# Designing a nanobody against a MarR family regulator

How can one nanobody surface match charged side chains, exposed backbone and small hydrophobic patches all at once? That is the problem posed by this MarR family transcriptional regulator from Bacillota, where the site spans helices, strands and loops. All structures and binding effects here are inferred by computation, not observed.

Target sequence: MNTELIKGADTISMFCRLNINMKKDLPIRSSEMGLLILINQSDKLVTPVIAADFFKVKKPMITAMVSNLIRQGYIDKIPSQEDKRSFSLHLTEKASQLVEDTFSEYMKTLELLRNKLGDLDFGKLIALLEKSNSILLEEKSNG

Starting nanobody: DVQLVESGGGLVQPGGSLRLSCAASESLSSIPEMAWYRQGPGEQRELVAVITSKGDTAYADSVKGRFTISRDNAKNMVYLLMSNLRPEDTAVYYCNRKGRTPWGQGTQVTVSS

The predicted pose of the binder on its target:
Amino acid sequence: MNTELIKGADTISMFCRLNINMKKDLPIRSSEMGLLILINQSDKLVTPVIAADFFKVKKPMITAMVSNLIRQGYIDKIPSQEDKRSFSLHLTEKASQLVEDTFSEYMKTLELLRNKLGDLDFGKLIALLEKSNSILLEEKSNG
Amino acid sequence: DVQLVESGGGLVQPGGSLRLSCAASESLSSIPEMAWYRQGPGEQRELVAVITSKGDTAYADSVKGRFTISRDNAKNMVYLLMSNLRPEDTAVYYCNRKGRTPWGQGTQVTVSS
């Protein structure tokens, strides 16, 4: 058993819990927040099919998320011109504000880390995470 | 922050046409999505038309077939061509990206007999 790998796993788990801003009560589930962020960042019209593919989940889960977000006033649907039964998902002003507020808090956490670690060590942290993400993405492409 | 300036509104008779313009302060190629919204008297702001940086479009049912959204990346402009206008289209029209604040001043469209 590799003690270093166990410490690494525990350290990464703790970092994720602390960094996710668990102190803040979000008005929606984190998965639903992820959908709002996808819509916010996308350069494509996001449909339920695109969302299901992005999150690697089945369509009923996306349908439930979309229903909840529409009910709570976060998403509007607009029918597709190309496919009469398809629709694109769009943020309401309420959702756009929530995404902006959440992003602002995320930036505040990152700024705290940069200030306390120093620019050099913070830069190394981000570079190593980028490299790690690339390795993991390549492994998924090979599987 | 991206600054967006709307123009081209005015008074028009029912059945008439107008073209609204939206000037962006940043390159449109760096903005994934632009949209037109409208807010009628006493109403909430509603999404009217969307265009992505790849040229995909979507329209609210109330305007489909009558309105056309387009973009000109070279001129840094987004347009809304409104045809067969109805009194119900009377509103302040805004361009925006994904509903983000702050909103511009908008441009008034009044369809009146």

Numbering is sequential along each chain, with no antibody scheme applied. Each mutant is made from, and compared with, the current lead, initially the starting nanobody.

## 1. Thr52Ile/Ser53Thr/Tyr59Val

In CDR2, Thr52 rests against the target's Asp43–Leu45 loop, Ser53 grazes its Asp43, and Tyr59 meets its Gln81. What do these three branched replacements do?

The mutant ranks about level, so the starting design stays. Ile52 touches only Leu45 of that loop, and Val59 still reaches Gln81. New CDR3 hydrogen bonds to the target's Asn40 and Ser96 may offset the thinner loop contact.

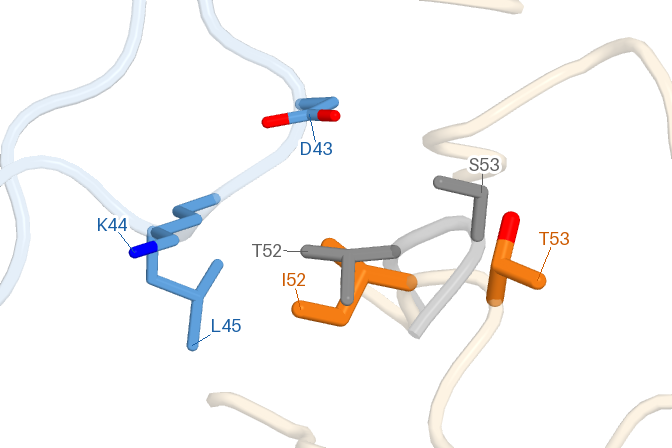
Thr52Ile and Ser53Thr beside target Asp43, Lys44 and Leu45, with old side chains gray, new ones orange and target residues blue. Here and below, any dashes link polar atoms that lie close in one sampled model; the description keeps to bonds found in a majority of the models.

## 2. Pro32Gln/Val50Leu/Ser53His

Pro32 in CDR1 lies against the target's Asp43, which Ser53 brushes, while Val50 in CDR2 covers its His90. What happens when all three grow?

The mutant ranks far lower, with no reliable binding pose. Crowding or the loss of proline's rigidity could be responsible, but the changes cannot be separated.

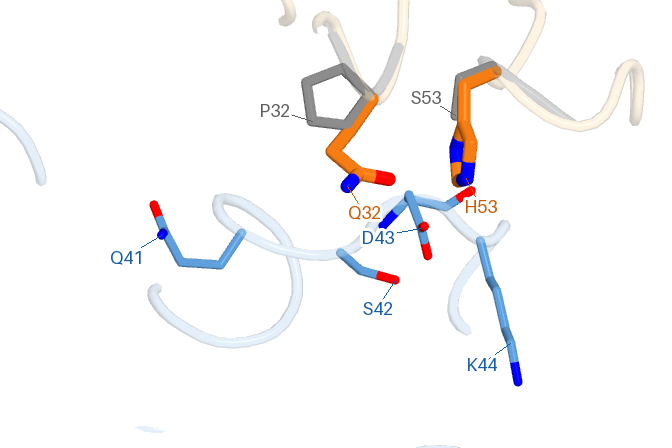
Pro32Gln and Ser53His, overlaid on the earlier pose, near the target's Gln41–Lys44 stretch.

## 3. Lys54Asn/Thr57Leu/Ala58Ile

Lys54 and Thr57 skim the target's Asp43 and Leu45, respectively, and Ala58 sits against its Ile78. How does a more hydrophobic CDR2 fare?

The predicted loss is large, and the nanobody cannot be placed confidently. Isoleucine may be too bulky at 58, though the other changes could also matter.

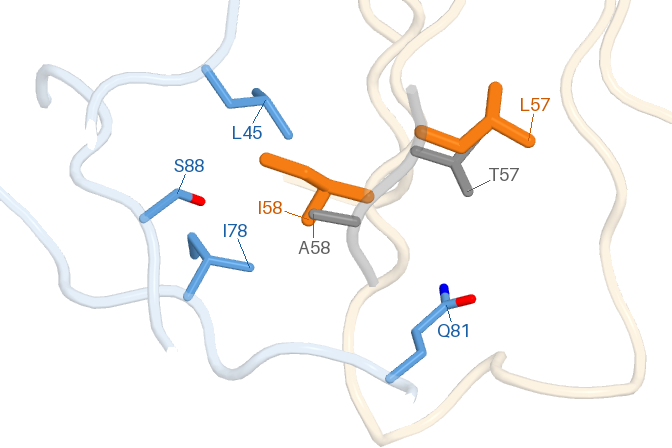
Ala58Ile and Thr57Leu with target Leu45, Ile78, Gln81 and Ser88.

## 4. Asp56Glu/Lys98Asn/Thr101Arg

Asp56 touches the target's Leu45. In CDR3, Lys98 hydrogen-bonds to the target backbone at Ile39, Asn40 and Ser42, and Thr101 grazes its Glu93 and Gln97. What follows from moving a positive charge and lengthening an acid?

The modelled interface improves, and this mutant becomes the current lead. Glu56 reaches the target's Lys44 and bonds to its Leu45 backbone. Asn98 bonds to both backbone and side chain of target Asn40, while Arg101 forms a salt bridge with target Glu93. Better reach and charge pairing plausibly help, although no change is isolated.

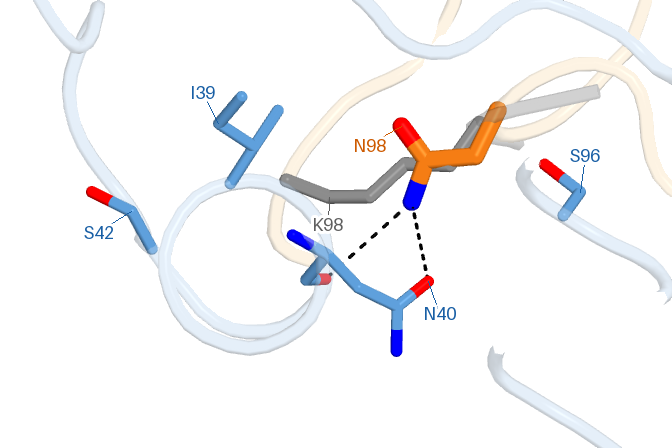
Lys98Asn among target Ile39, Asn40, Ser42 and Ser96.

## 5. Ser53Gly/Tyr59Leu/Asn98Asp

Ser53 and Tyr59 border the target's Asp43 and Gln81, and Asn98 bonds to its Asn40. What is the effect of two smaller residues and a new acid?

The combination is predicted to destabilize the complex severely, leaving no dependable pose. Aspartate cannot donate a side-chain hydrogen bond to a backbone carbonyl as asparagine can, and glycine may loosen CDR2. Either could contribute.

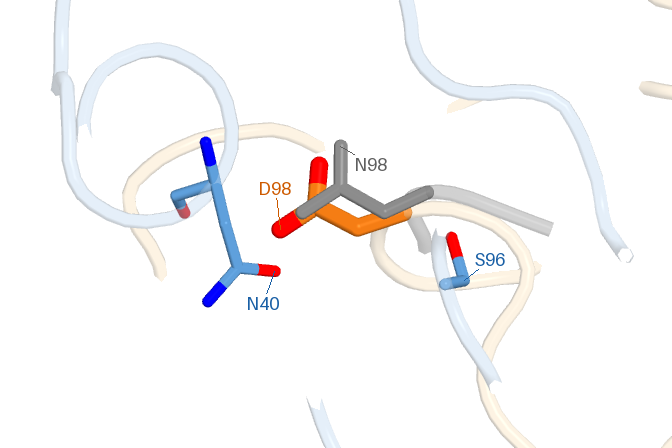
Asn98Asp with target Asn40 and Ser96.

## 6. Thr52Tyr/Ser53Thr/Arg100Asp

Thr52 now bonds to the target's Asp43 backbone, with Ser53 alongside, and the nanobody's Arg100 pairs with the target's Glu100. How do added bulk and a reversed charge play out?

This mutant ranks far lower and has no trustworthy pose. Asp100 would replace an attraction with a likely repulsion, and tyrosine may crowd the loop. Thr53 is a weaker suspect, having appeared in the neutral first mutant.

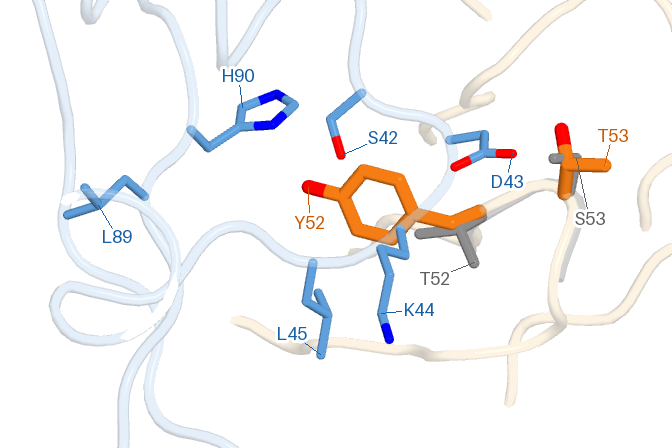
Thr52Tyr and Ser53Thr near the target's Ser42–Leu45 loop, Leu89 and His90.

## 7. Gly99Leu

Gly99 in CDR3 makes only glancing contact with the target's Glu93 and Ser96. What does a leucine do here?

This change alone brings a large predicted loss, and no convincing pose emerges. The space beside the target helix is probably too tight for leucine.

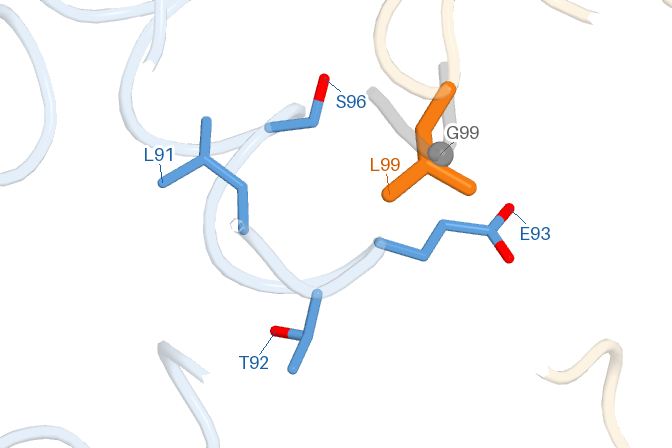
Gly99Leu beside target Leu91, Thr92, Glu93 and Ser96.

## 8. Glu33Gln

Glu33 in CDR1 hydrogen-bonds to the target's His90. What comes of exchanging the acid for its amide?

The change is predicted to stabilize the complex and is carried forward. Gln33 bonds instead to the target backbone at Ile39 and Ser42, and the nanobody's Ala58 gains contact with target Leu45. The likely reason is that an amide can donate hydrogen bonds to backbone carbonyls, which a carboxylate repels.

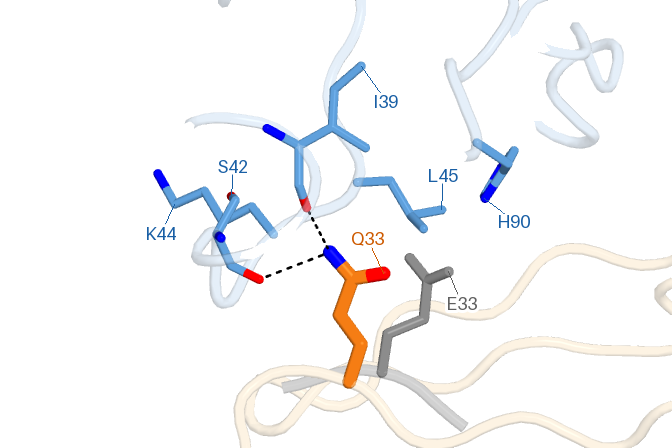
Glu33Gln with target Ile39, Ser42, Lys44, Leu45 and His90.

## 9. Gly55Glu/Glu56Asp/Asn98Lys

Gly55 has no lasting target contact, Glu56 engages the target's Lys44 and Leu45, and Asn98 bonds to its Asn40. What if 55 becomes acidic while the other two revert?

The modelled interface deteriorates sharply. Glu55 finds no partner, Asp56 loses Lys44 and the Leu45 backbone bond, and Lys98 touches Asn40 without bonding to it. These lost hydrogen bonds probably contribute.

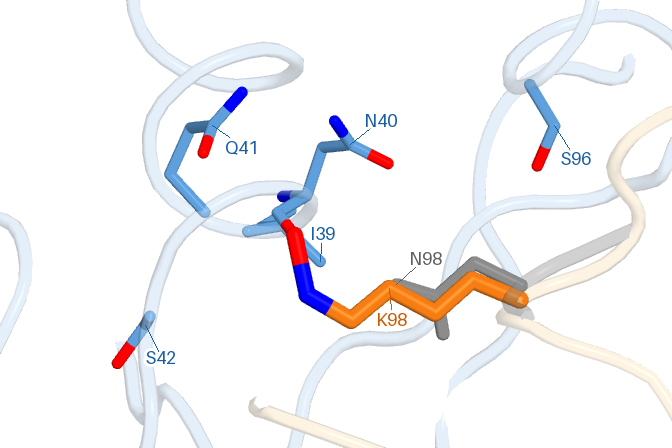
Asn98Lys near the target's Ile39–Ser42 stretch and Ser96.

## 10. Pro32Gln/Thr52Phe/Tyr59Leu

Pro32 nestles against the target's Gln41 and Asp43, Thr52 bonds to its Asp43 backbone, and Tyr59 brushes its Ile78 and Gln81. How does this set compare?

It ranks lower. Gln32 trades Gln41 for Ser42, Leu59 meets Gln81, and Phe52 covers the loop without threonine's hydrogen bond. The nanobody's Glu56 and Ala58 also lose contacts, suggesting a poorer fit around the loop.

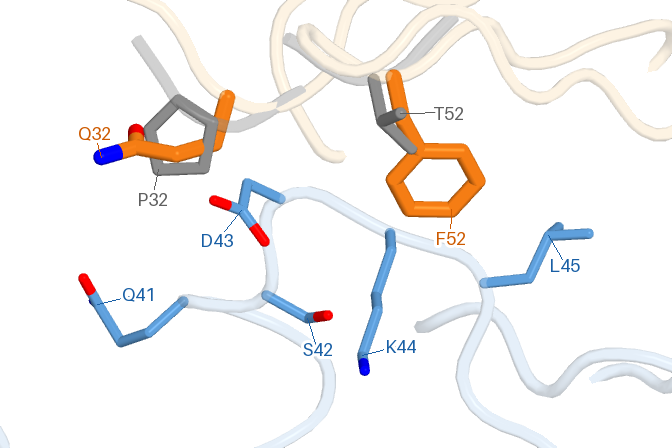
Thr52Phe and Pro32Gln along the target's Gln41–Leu45 stretch.

## 11. Lys54Arg/Gly55Leu/Gly99Ala

Lys54 now forms a salt bridge with the target's Asp43, Gly55 has no steady partner, and Gly99 skims its Glu93 and Ser96. What results from enlarging each?

There is a predicted gain, making this mutant the current lead. Arg54 keeps the salt bridge and also reaches target Lys44, while Ala99 fits against target Thr92 and Glu93. A methyl group seems to suit a space too small for leucine. Leu55 makes no lasting contact, so its role is unexplained.

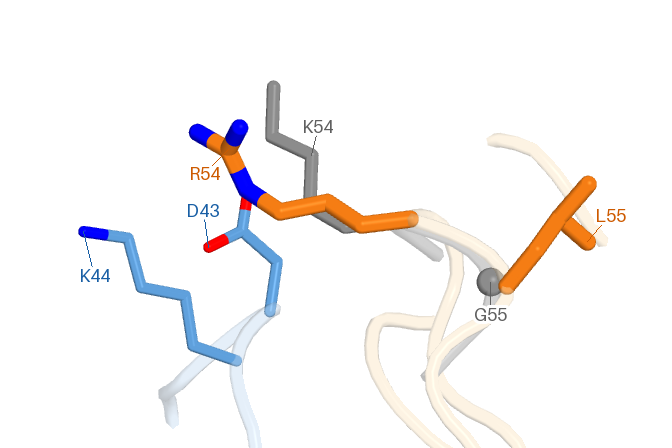
Lys54Arg and Gly55Leu with target Asp43 and Lys44.

## 12. Pro32Met/Tyr59Asn/Asn98Val

Pro32 contacts the target's Gln41 and Asp43, Tyr59 grazes its Ile78, and Asn98 bonds to its Asn40 backbone. What happens with hydrophobic replacements at 32 and 98 and a polar one at 59?

The modelled interface deteriorates. Met32 shifts from Gln41 to Ser42, Asn59 stays peripheral, and Val98 only brushes target Ser96. Valine's lack of a polar group to bond with Asn40 may be part of the cost.

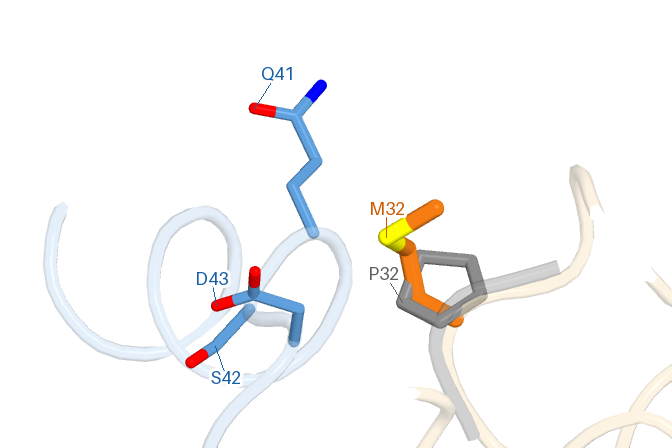
Pro32Met beside target Gln41, Ser42 and Asp43.

## 13. Thr57Pro/Ala58Lys/Arg100Gly

Thr57 skims the target's Leu45, Ala58 lies against its Leu45 and Ile78, and Arg100 pairs with its Glu100. How does the complex respond?

A large predicted loss follows, with the pose left uncertain. Proline may distort CDR2, lysine puts a long charged chain on a hydrophobic patch, and glycine removes a salt bridge. Their shares are unknown.

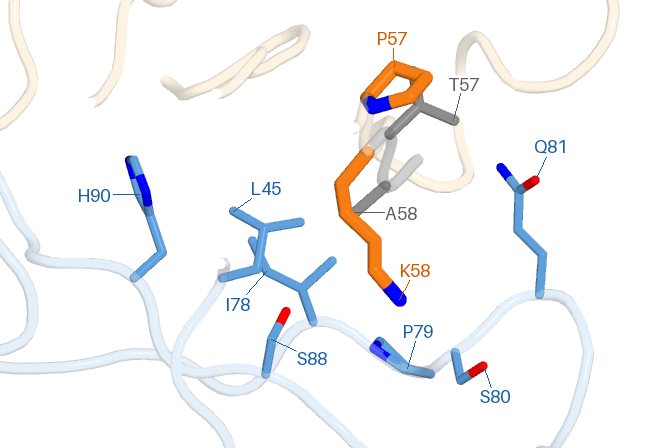
Ala58Lys and Thr57Pro near target Leu45, Ile78, Gln81 and His90.

## 14. Pro32Phe/Thr52Asn/Ala99Ser

Pro32 and Thr52 line the target's Gln41–Leu45 stretch, and Ala99 meets its Thr92 and Glu93. What do a ring and two polar replacements bring?

The mutant ranks lower. Ser99 adds a bond to the target's Leu91 backbone, but Phe32 loses Gln41, and Asn52 keeps the Asp43 backbone bond while covering less of the loop. The nanobody's Gln33 and Glu56 also lose bonds there, so disruption at the loop may outweigh serine's addition.

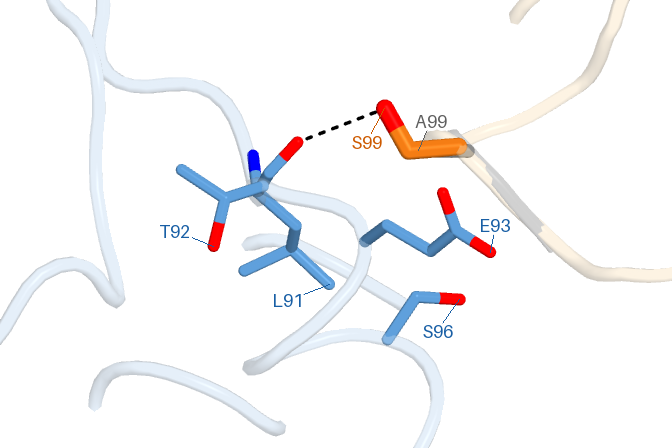
Ala99Ser with target Leu91, Thr92, Glu93 and Ser96.

## 15. Arg54Lys/Glu56Asp/Ala99Gly

Arg54 and Glu56 hold the target's Asp43–Leu45 loop, and Ala99 rests on its Thr92 and Glu93. What if all three shrink back while Leu55 stays?

The reversions are predicted to destabilize the complex. Lys54 forms no salt bridge here, Asp56 loses Lys44 and the Leu45 backbone bond, and Gly99 barely reaches the helix. The shorter residues apparently fall short of their partners.

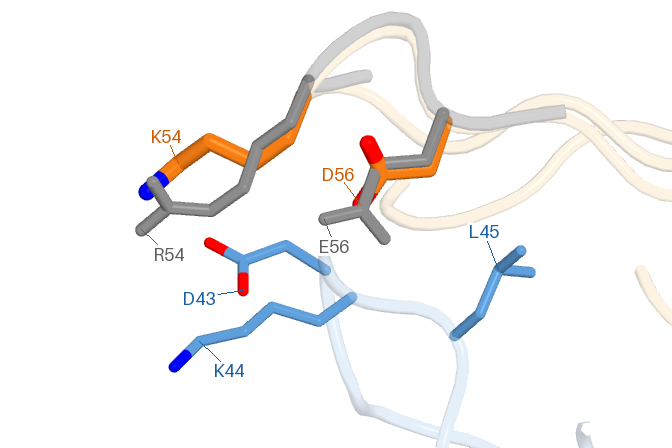
Glu56Asp and Arg54Lys beside target Asp43, Lys44 and Leu45.

## 16. Arg54Lys/Tyr59Gly/Asn98Ile

Arg54 pairs with the target's Asp43, Tyr59 brushes its Ile78, and Asn98 bonds to its Asn40 backbone. How do these replacements fare?

The outcome is a predicted loss. Ile98 touches target Leu91 but gives up the Asn40 bond, and Gly59 remains marginal. The salt bridges from nanobody positions 54 and 100 both disappear, and the new hydrophobic contact probably cannot compensate.

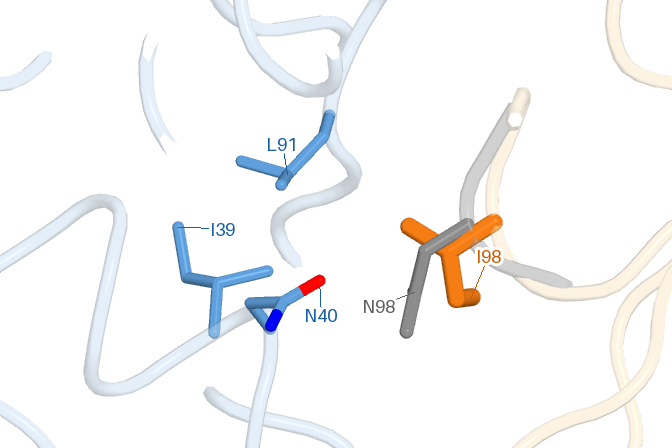
Asn98Ile with target Ile39, Asn40 and Leu91.

## What this target wants

Mutant 11 is the best design overall, carrying Glu33Gln/Lys54Arg/Gly55Leu/Asp56Glu/Lys98Asn/Gly99Ala/Thr101Arg. It ranks far higher than the start, with a confidently modelled interface.

Final nanobody: DVQLVESGGGLVQPGGSLRLSCAASESLSSIPQMAWYRQGPGEQRELVAVITSRLETAYADSVKGRFTISRDNAKNMVYLLMSNLRPEDTAVYYCNRNARRPWGQGTQVTVSS

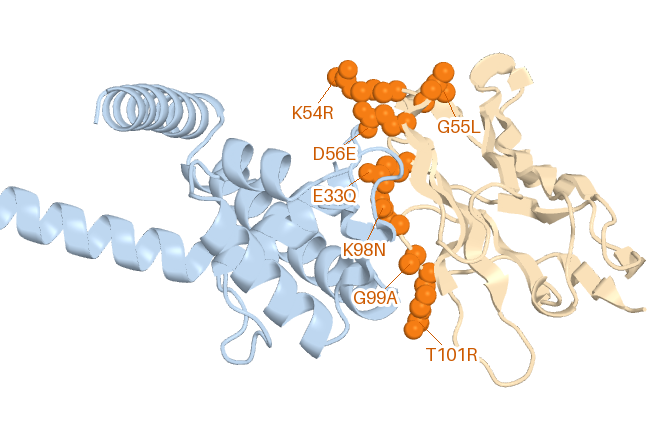
The final complex, with the target pale blue, the nanobody pale orange and side chains that differ from the start as orange spheres.

The predictions favor polar side chains that reach the target's exposed backbone from Asn40 to Leu45: the nanobody's Gln33, Thr52, Glu56 and Asn98. They also favor arginines at 54, 100 and 101, beside the target's Asp43, Glu100 and Glu93. Compact Pro32, Ala58 and Ala99 appear to suit the close contacts. Leu47 and Val50 cover the target's His90, while framework residues Lys64 and Trp103 bond to its Pro79 backbone and Glu93.

The clearest things to avoid, each tested alone, are glutamate at 33 and leucine at 99. With less certainty, because the changes came in groups, the predictions disfavor replacing Pro32, aromatic rings at 52, shorter residues at 54 and 56, bulk at 58, acidic or hydrophobic residues at 98, and removing the positive charge at 100.